The target was valyl-tRNA synthetase from Pseudomonas, possibly a single domain of it: MRKTWIALMPLVIAGVAHSAQAKELATQDQYMCSWGAGTAARAQELKLSGVSLYAARQKIQVYKFAKSWMRMMALGITEQTYDSPSRFKPTAVRQSFYEDCVRYKLARK

The starting binder was a nanobody: DVQLVESGGGLVQPGGSLRLSCAASESIFKNNVMAWYRQGPGEQRELVAVIAVGGRTSYADSVKGRFTISRDNAKNMVYLLMSNLRPEDTAVYYCNRFMRGPWGQGTQVTVSS

In silico complex, binder last:
Amino acid sequence: MRKTWIALMPLVIAGVAHSAQAKELATQDQYMCSWGAGTAARAQELKLSGVSLYAARQKIQVYKFAKSWMRMMALGITEQTYDSPSRFKPTAVRQSFYEDCVRYKLARK
Amino acid sequence: DVQLVESGGGLVQPGGSLRLSCAASESIFKNNVMAWYRQGPGEQRELVAVIAVGGRTSYADSVKGRFTISRDNAKNMVYLLMSNLRPEDTAVYYCNRFMRGPWGQGTQVTVSS
Repeated sequence: MRKTWIALMPLVIAGVAHSAQAKELATQDQYMCSWGAGTAARAQELKLSGVSLYAARQKIQVYKFAKSWMRMMALGITEQTYDSPSRFKPTAVRQSFYEDCVRYKLARK
Repeated sequence: DVQLVESGGGLVQPGGSLRLSCAASESIFKNNVMAWYRQGPGEQRELVAVIAVGGRTSYADSVKGRFTISRDNAKNMVYLLMSNLRPEDTAVYYCNRFMRGPWGQGTQVTVSS
């Protein structure tokens, strides 16, 4: 008689344990990281399409942000995206930004 | 390990001025948007000022008109000139590339009457 089911369950539990650290990130920080990732992906999309940094900044400045700090972040993300030599797909930039943002938020002392 | 060194903090009276300095490694500084952040007691780290490679700046509303961020690309230095300081500006100030770690130790600014 084989008890293979018991031996396989620890691997699944280990994967869940890594997810538990991500749950410690506050909901507001998760929202900011997702929103920032979307902003970075949009900026990369514009860059790859040949839109100038000036034109990209103008699009951001006419957008109605819910909070005043969001414009500052959107401009900063867009400047950083354009300053990077990266030609990665916007979806890759979204994922990379989100992962870095989560790591940055969790690195509080 | 020591990729960022913030300095220039201290104890200052309300209305006073301080100039913070940030020495960054080339890998952190070059071709990166740089920023100053601050963290008050029991608070999350918040973005204060941003400076792009080309020199474009932006500021949090709470410091606009009082703080000036600048950079020296030849020396890999970032500065924050703080004027008309208020007790609410009391925090540990950190320099870094925009929205990325790792972090330095920061420099304490205390504004006390």

The site was mostly helical. On the target, Met72, Met73, Gly76, Ile77 and Phe97 formed a largely nonpolar patch, bordered by Arg57, Glu79, Gln80 and Asp83, and by Asp100 and Tyr104 near the C-terminus. The nanobody's CDR3 laid Phe98 and Met99 on the patch and paired Arg100 with target Asp100. Val33 of CDR1 and Ala52, Val53 and Arg56 of CDR2 met the polar border, while framework residues Leu47 and Trp103 rested on target Met72 and Tyr104, respectively.

Residues are numbered sequentially along each chain, not by an antibody scheme. All structures and effects on binding came from computation, and none was measured experimentally. Each trial made one change to the template, the best design up to that point.

Trial 1 changed valine 53 to lysine in CDR2, and predicted binding was much stronger. Valine had lain against target Asp83. Lysine kept that contact and added a backbone hydrogen bond to it. Binder Asn32 and Val33 also gained hydrogen bonds to target Gln80, and binder Glu46 reached target Lys109. A positive side chain plausibly suited this acidic edge, although no salt bridge appeared. This design became the template.

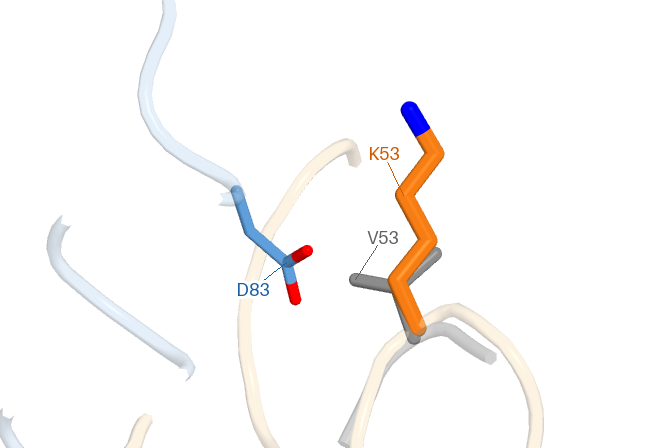
Valine 53 to lysine beside target Asp83, with the old side chain in gray, the new one in orange and target residues in blue. Each close-up shows one of several predicted models, with close polar atoms joined by dashes; the text counts only contacts that most of the models share.

Trial 2 changed phenylalanine 98 to leucine in CDR3 and left predicted affinity about the same. Leucine touched target Met73, Gly76 and Ile77, as the ring had. The binder shifted, gaining a salt bridge from its Arg97 to target Asp100 but losing, among other contacts, the hydrogen bond from its Asn32 to target Gln80. Gains and losses may have cancelled, and the template kept phenylalanine.

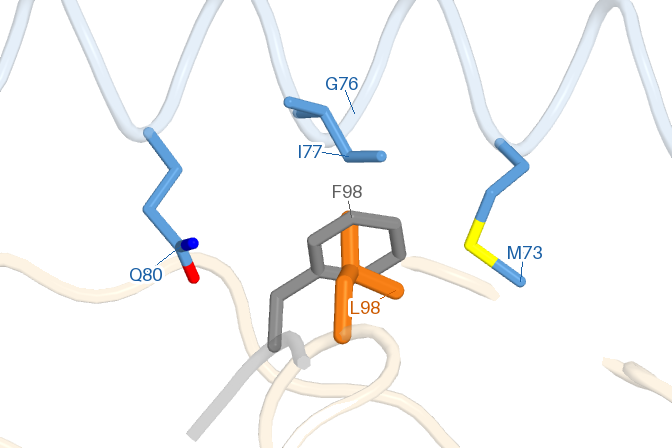
Phenylalanine 98 to leucine, with target Met73, Gly76, Ile77 and Gln80.

In trial 3, alanine 52 to leucine in CDR2 was predicted to impair binding severely. Alanine had sat against target Glu79, whereas leucine only grazed Leu75 and Gly76. The binder moved, and its Asn32 lost the hydrogen bond to target Gln80 while its Val33 left Glu79. The likely reading was that a methyl group fitted here and a larger, branched side chain did not. Alanine stayed.

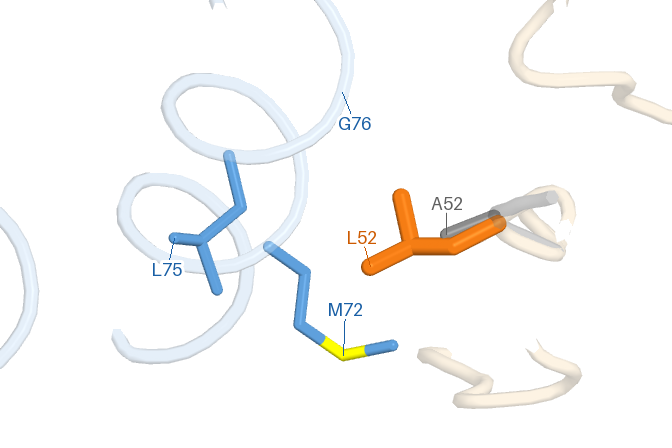
Alanine 52 to leucine near target Met72, Leu75 and Gly76, with the old binder superimposed on the new pose.

Trial 4 changed arginine 100 to glutamate in CDR3, and predicted affinity rose. In the template, arginine no longer made its original salt bridge and only brushed target Asp100 and Leu106. Glutamate made a backbone hydrogen bond to target Lys105, whose positive charge probably favored an acidic neighbor. The binder also resettled, bringing its Ile28, Val33 and Leu47 onto target Tyr104, Gly76 and Trp69, respectively, at the cost of some contact with Glu79 and Gln80. Glu100 joined Lys53 in the template.

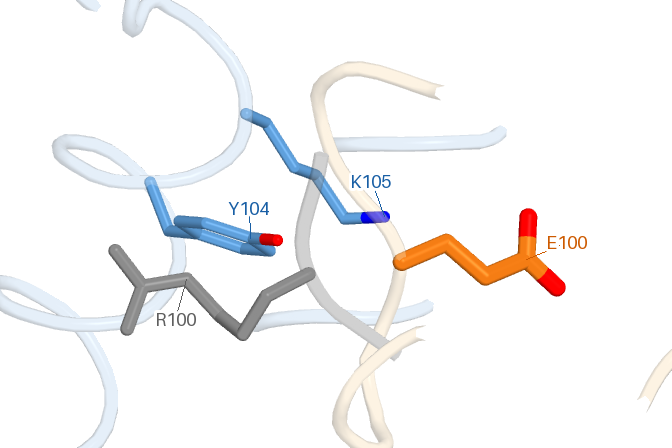
Arginine 100 to glutamate near target Tyr104 and Lys105, with the old binder superimposed on the new pose.

Trial 5, glycine 101 to glutamate in CDR3, was predicted to weaken binding greatly. Glycine had made only glancing contact with target Tyr104 and Lys105. Glutamate formed a salt bridge with target Arg108, but also came near the negative charge of target Asp29. Its neighbors in the loop suffered too: Met99 left target Cys101, Glu100 lost its hydrogen bond to Lys105, and Pro102 left Tyr104. The new ion pair apparently could not pay for that disturbance, and the change was dropped.

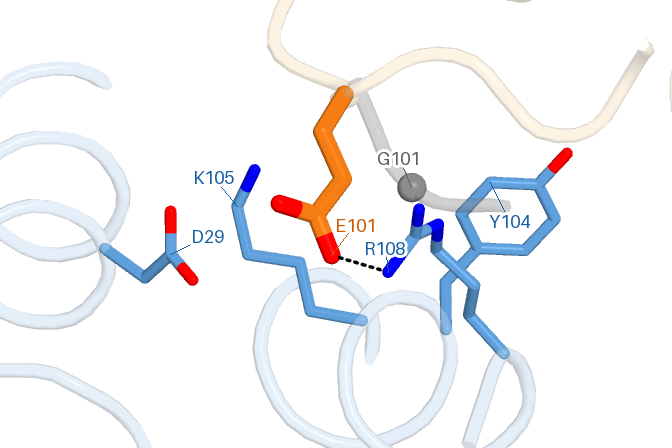
Glycine 101 to glutamate, with target Asp29, Tyr104, Lys105 and Arg108.

Trial 6 repeated phenylalanine 98 to leucine on the current template, where it was predicted to improve binding greatly. Phenylalanine had touched target Met73, Ile77, Gln80 and Phe97. Leucine touched only Met73, and binder Val33 regained its packing against target Gln80. These contacts did not readily explain so large a gain, though the ring may have been crowded in the pose adopted after trial 4. The comparison with trial 2 showed that the value of a change could depend on the rest of the design. Leu98 was carried forward.

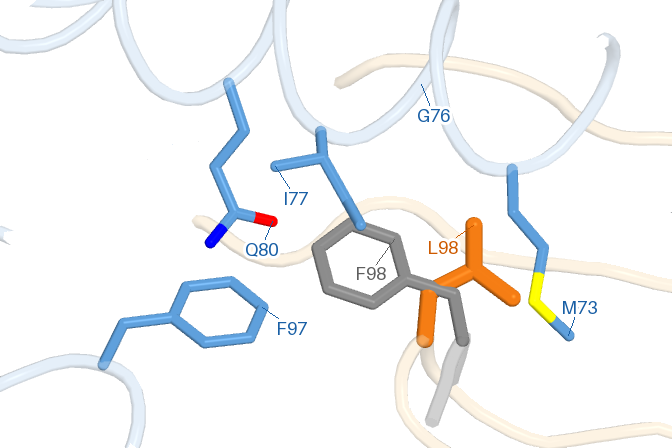
Phenylalanine 98 to leucine, with target Met73, Gly76, Ile77, Gln80 and Phe97.

With glutamate 100 to aspartate in trial 7, predicted affinity fell. By now the glutamate held target Lys105 through both a backbone hydrogen bond and a salt bridge. Aspartate made neither and lay against target Tyr104, while binder Asn96 lost its hydrogen bond and packing with that tyrosine. Aspartate has the same charge but is one methylene shorter, so reach seemed to matter. The template kept glutamate.

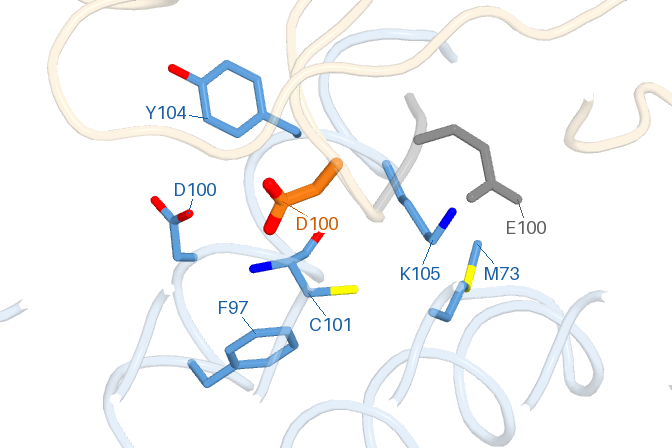
Glutamate 100 to aspartate, with target residues including Asp100, Cys101, Tyr104 and Lys105.

Trial 8 changed arginine 56 to glutamine in CDR2, with little effect on predicted binding. Arginine had lain against target Glu79 and the similarly charged Arg57. Glutamine kept only the Glu79 contact. Relief from repulsion may have been offset by the lost packing, and the template was unchanged.

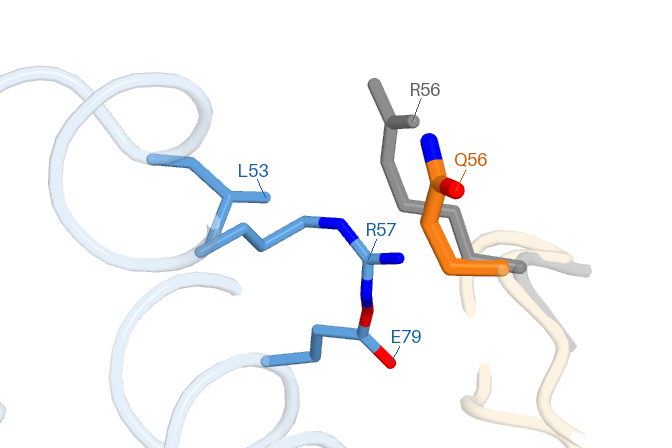
Arginine 56 to glutamine, with target Leu53, Arg57 and Glu79.

In trial 9, proline 102 to isoleucine in CDR3 left predicted affinity essentially level. Proline had rested on target Tyr104, Ala107 and Lys109. Isoleucine kept the Tyr104 and Ala107 contacts and added a backbone hydrogen bond to Tyr104, but left Lys109. This looked like an even trade, and proline stayed.

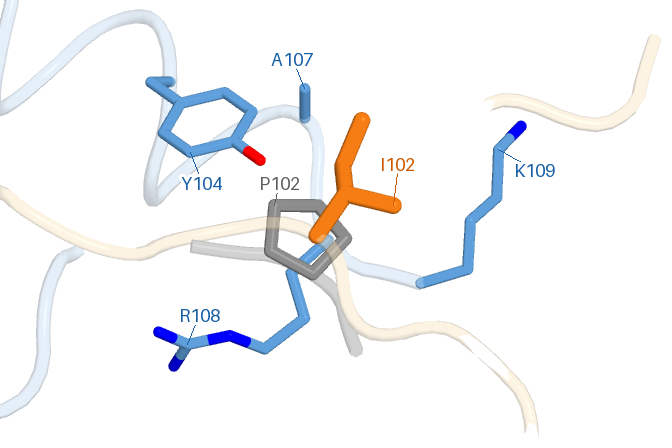
Proline 102 to isoleucine, with target Tyr104, Ala107, Arg108 and Lys109.

Trial 10 changed proline 102 to glycine, and predicted binding was again about the same. Glycine gave up the proline's packing and merely skimmed target Tyr104. Since a rigid ring, a branched chain and no side chain all fared alike, that packing probably contributed little. The change was not kept.

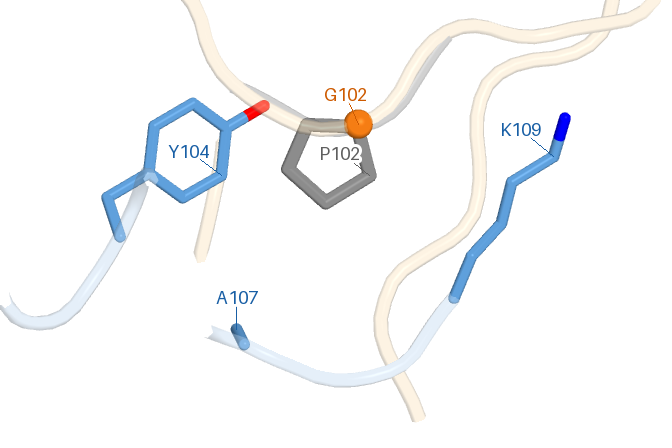
Proline 102 to glycine, with target Tyr104, Ala107 and Lys109.

Trial 11 changed glycine 101 to arginine, and predicted affinity fell sharply. Where glycine had hardly met the target, arginine formed a salt bridge with Asp29 but approached the positive Lys105. As in trial 5, binder Met99 left target Cys101, binder Glu100 lost its hydrogen bond to Lys105, and binder Pro102 left Tyr104. Opposite charges had caused the same losses, suggesting that the loop needed glycine's small size or backbone freedom, though no uncharged replacement was tried. Glycine remained.

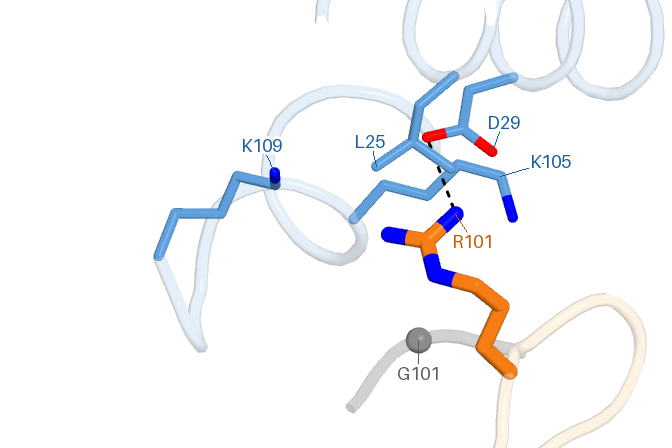
Glycine 101 to arginine near target Leu25, Asp29, Lys105 and Lys109, with the old binder superimposed on the new pose.

Trial 12, asparagine 31 to serine in CDR1, made no appreciable difference to predicted binding. Both residues had only marginal contact with target Gln80, so exchanging small polar side chains at this fringe presumably altered little. The template kept asparagine.

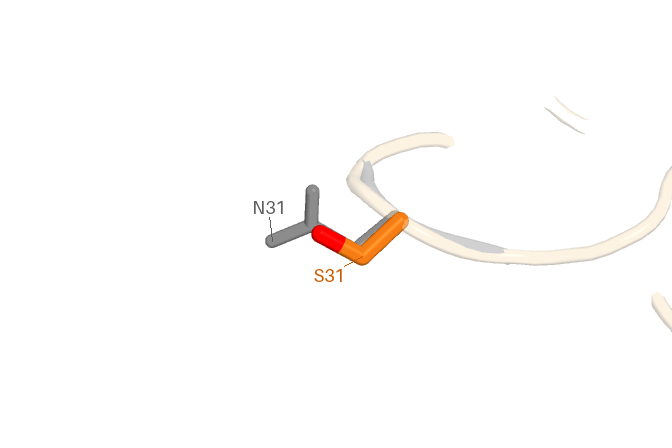
Asparagine 31 to serine, with no target residue near enough to be drawn.

In trial 13, glutamate 100 to leucine was predicted to weaken binding greatly. The salt bridge and backbone hydrogen bond to target Lys105 disappeared. Leucine settled on target Cys101, which binder Met99 no longer touched, and binder Pro102 left target Ala107. The nonpolar side chain seemed both to forfeit the charge pairing and to compete with its neighbor. It was not adopted.

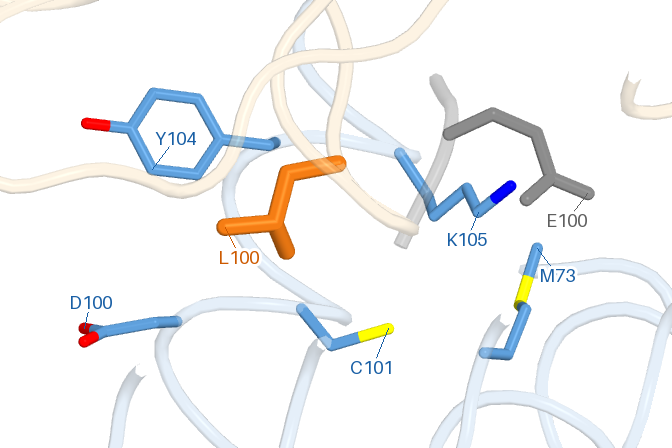
Glutamate 100 to leucine, with target Met73, Asp100, Cys101, Tyr104 and Lys105.

Trial 14 changed glutamate 100 to tyrosine, and predicted binding was weaker. The ring spread over target Phe97, Asp100, Cys101 and Tyr104, but the bonds to Lys105 were gone, and binder Ile28 and Asn96 lost their hold on Tyr104. The broader packing may explain why tyrosine cost less than leucine. Glutamate, the only residue tried here that bonded to Lys105, stayed in the template.

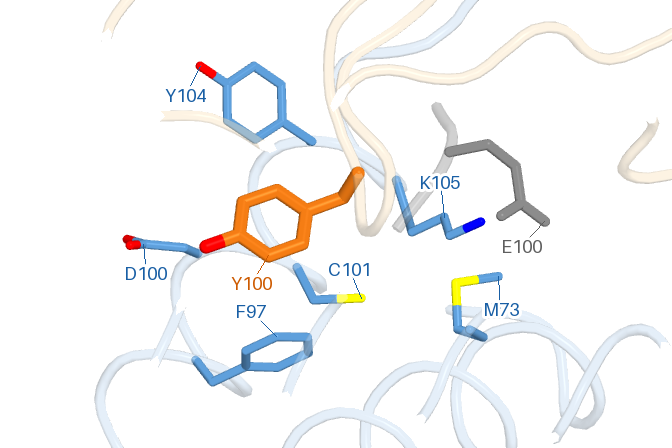
Glutamate 100 to tyrosine, with target Met73, Phe97, Asp100, Cys101, Tyr104 and Lys105.

Leucine 98 to tryptophan, in trial 15, was predicted to impair binding. Leucine had touched target Met73 alone, while tryptophan also reached Met72 and Gly76. As with phenylalanine in trial 6, an aromatic ring touched more of the target yet fared worse, suggesting that this pose suited a smaller aliphatic side chain. Leucine was retained.

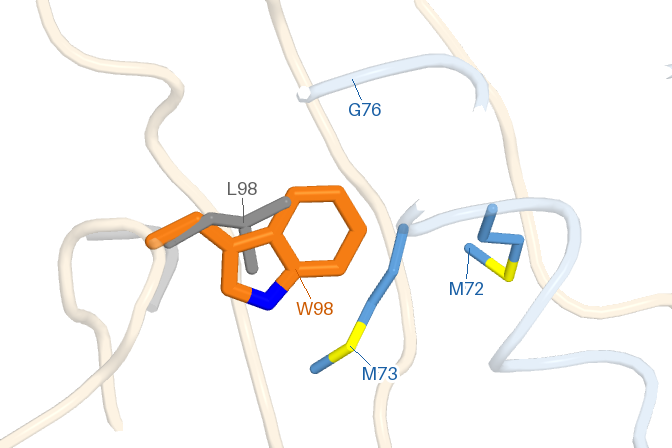
Leucine 98 to tryptophan, with target Met72, Met73 and Gly76.

Trial 16 changed arginine 97 to phenylalanine in CDR3, and predicted binding was much weaker. Arginine had formed a salt bridge with target Asp100 while lying against Tyr104. Phenylalanine preserved only the packing, and binder Ile28 and Asn96 lost their contacts with that tyrosine. Arginine probably both supplied a charge pair and helped position the residues around Tyr104. It stayed in the template.

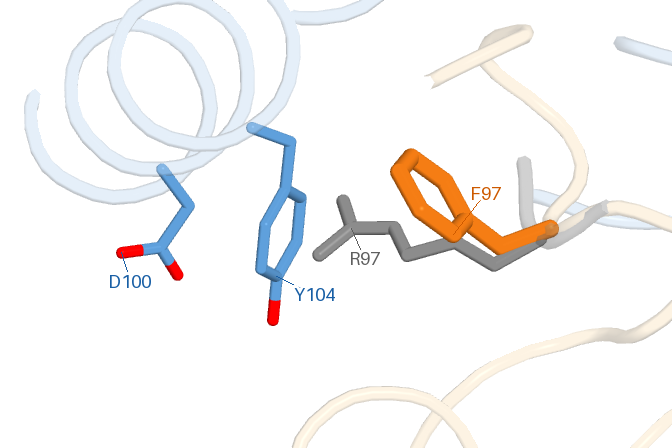
Arginine 97 to phenylalanine, with target Asp100 and Tyr104.

In trial 17, tyrosine 59 to threonine in CDR2 left predicted affinity about where it was. Either side chain only brushed target Met72, so the ring apparently added little at the interface. The template did not change.

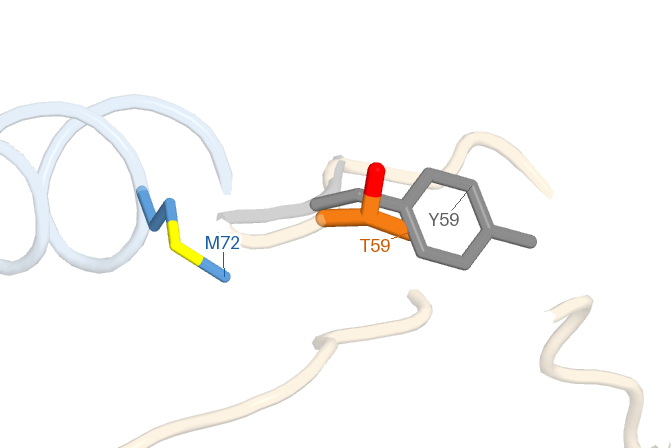
Tyrosine 59 to threonine, with target Met72.

The best design overall was the one from trial 6, combining valine 53 to lysine, phenylalanine 98 to leucine and arginine 100 to glutamate. Its predicted binding was much stronger than that of the starting nanobody, and its interface was modelled with confidence.

Its sequence was: DVQLVESGGGLVQPGGSLRLSCAASESIFKNNVMAWYRQGPGEQRELVAVIAKGGRTSYADSVKGRFTISRDNAKNMVYLLMSNLRPEDTAVYYCNRLMEGPWGQGTQVTVSS

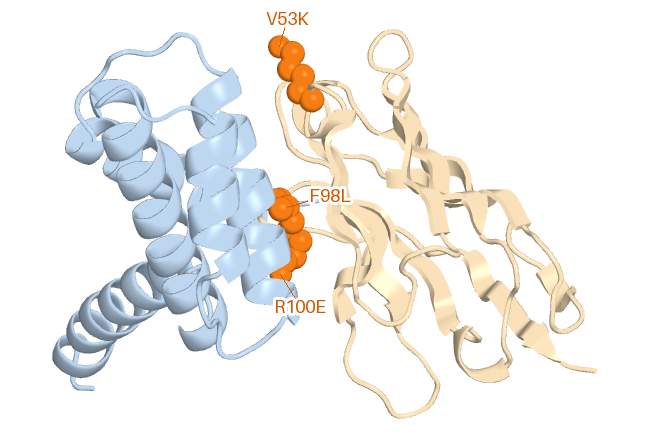
The whole final complex, with the target in pale blue, the binder in pale orange and the side chains that differ from the start as orange spheres.

Taken together, the predictions favored a binder whose CDR3 carried the interface with a nonpolar center flanked by matched charges. They favored arginine at 97 for target Asp100, and glutamate at 100, with the length to reach target Lys105. Between them, leucine suited position 98 better than an aromatic residue once Glu100 was present, and Met99 lay on target Met32, Met73, Phe97 and Cys101. Binder Ile28 and Asn96 held target Tyr104, Val33 met Gly76 and Gln80, and Leu47 covered Trp69, Met72 and Met73, although these positions, like Met99, were never varied. In CDR2, the predictions favored a small residue at 52 and lysine over valine at 53, though the lysine's contact with target Asp83 was not evident in the final interface.

The predictions disfavored added bulk at binder position 52, either charge in place of Gly101, and changes that broke the salt bridges at 97 or 100, even when new contacts appeared. Positions 31, 56, 59 and 102 tolerated the changes tried, but offered no predicted gain in binding.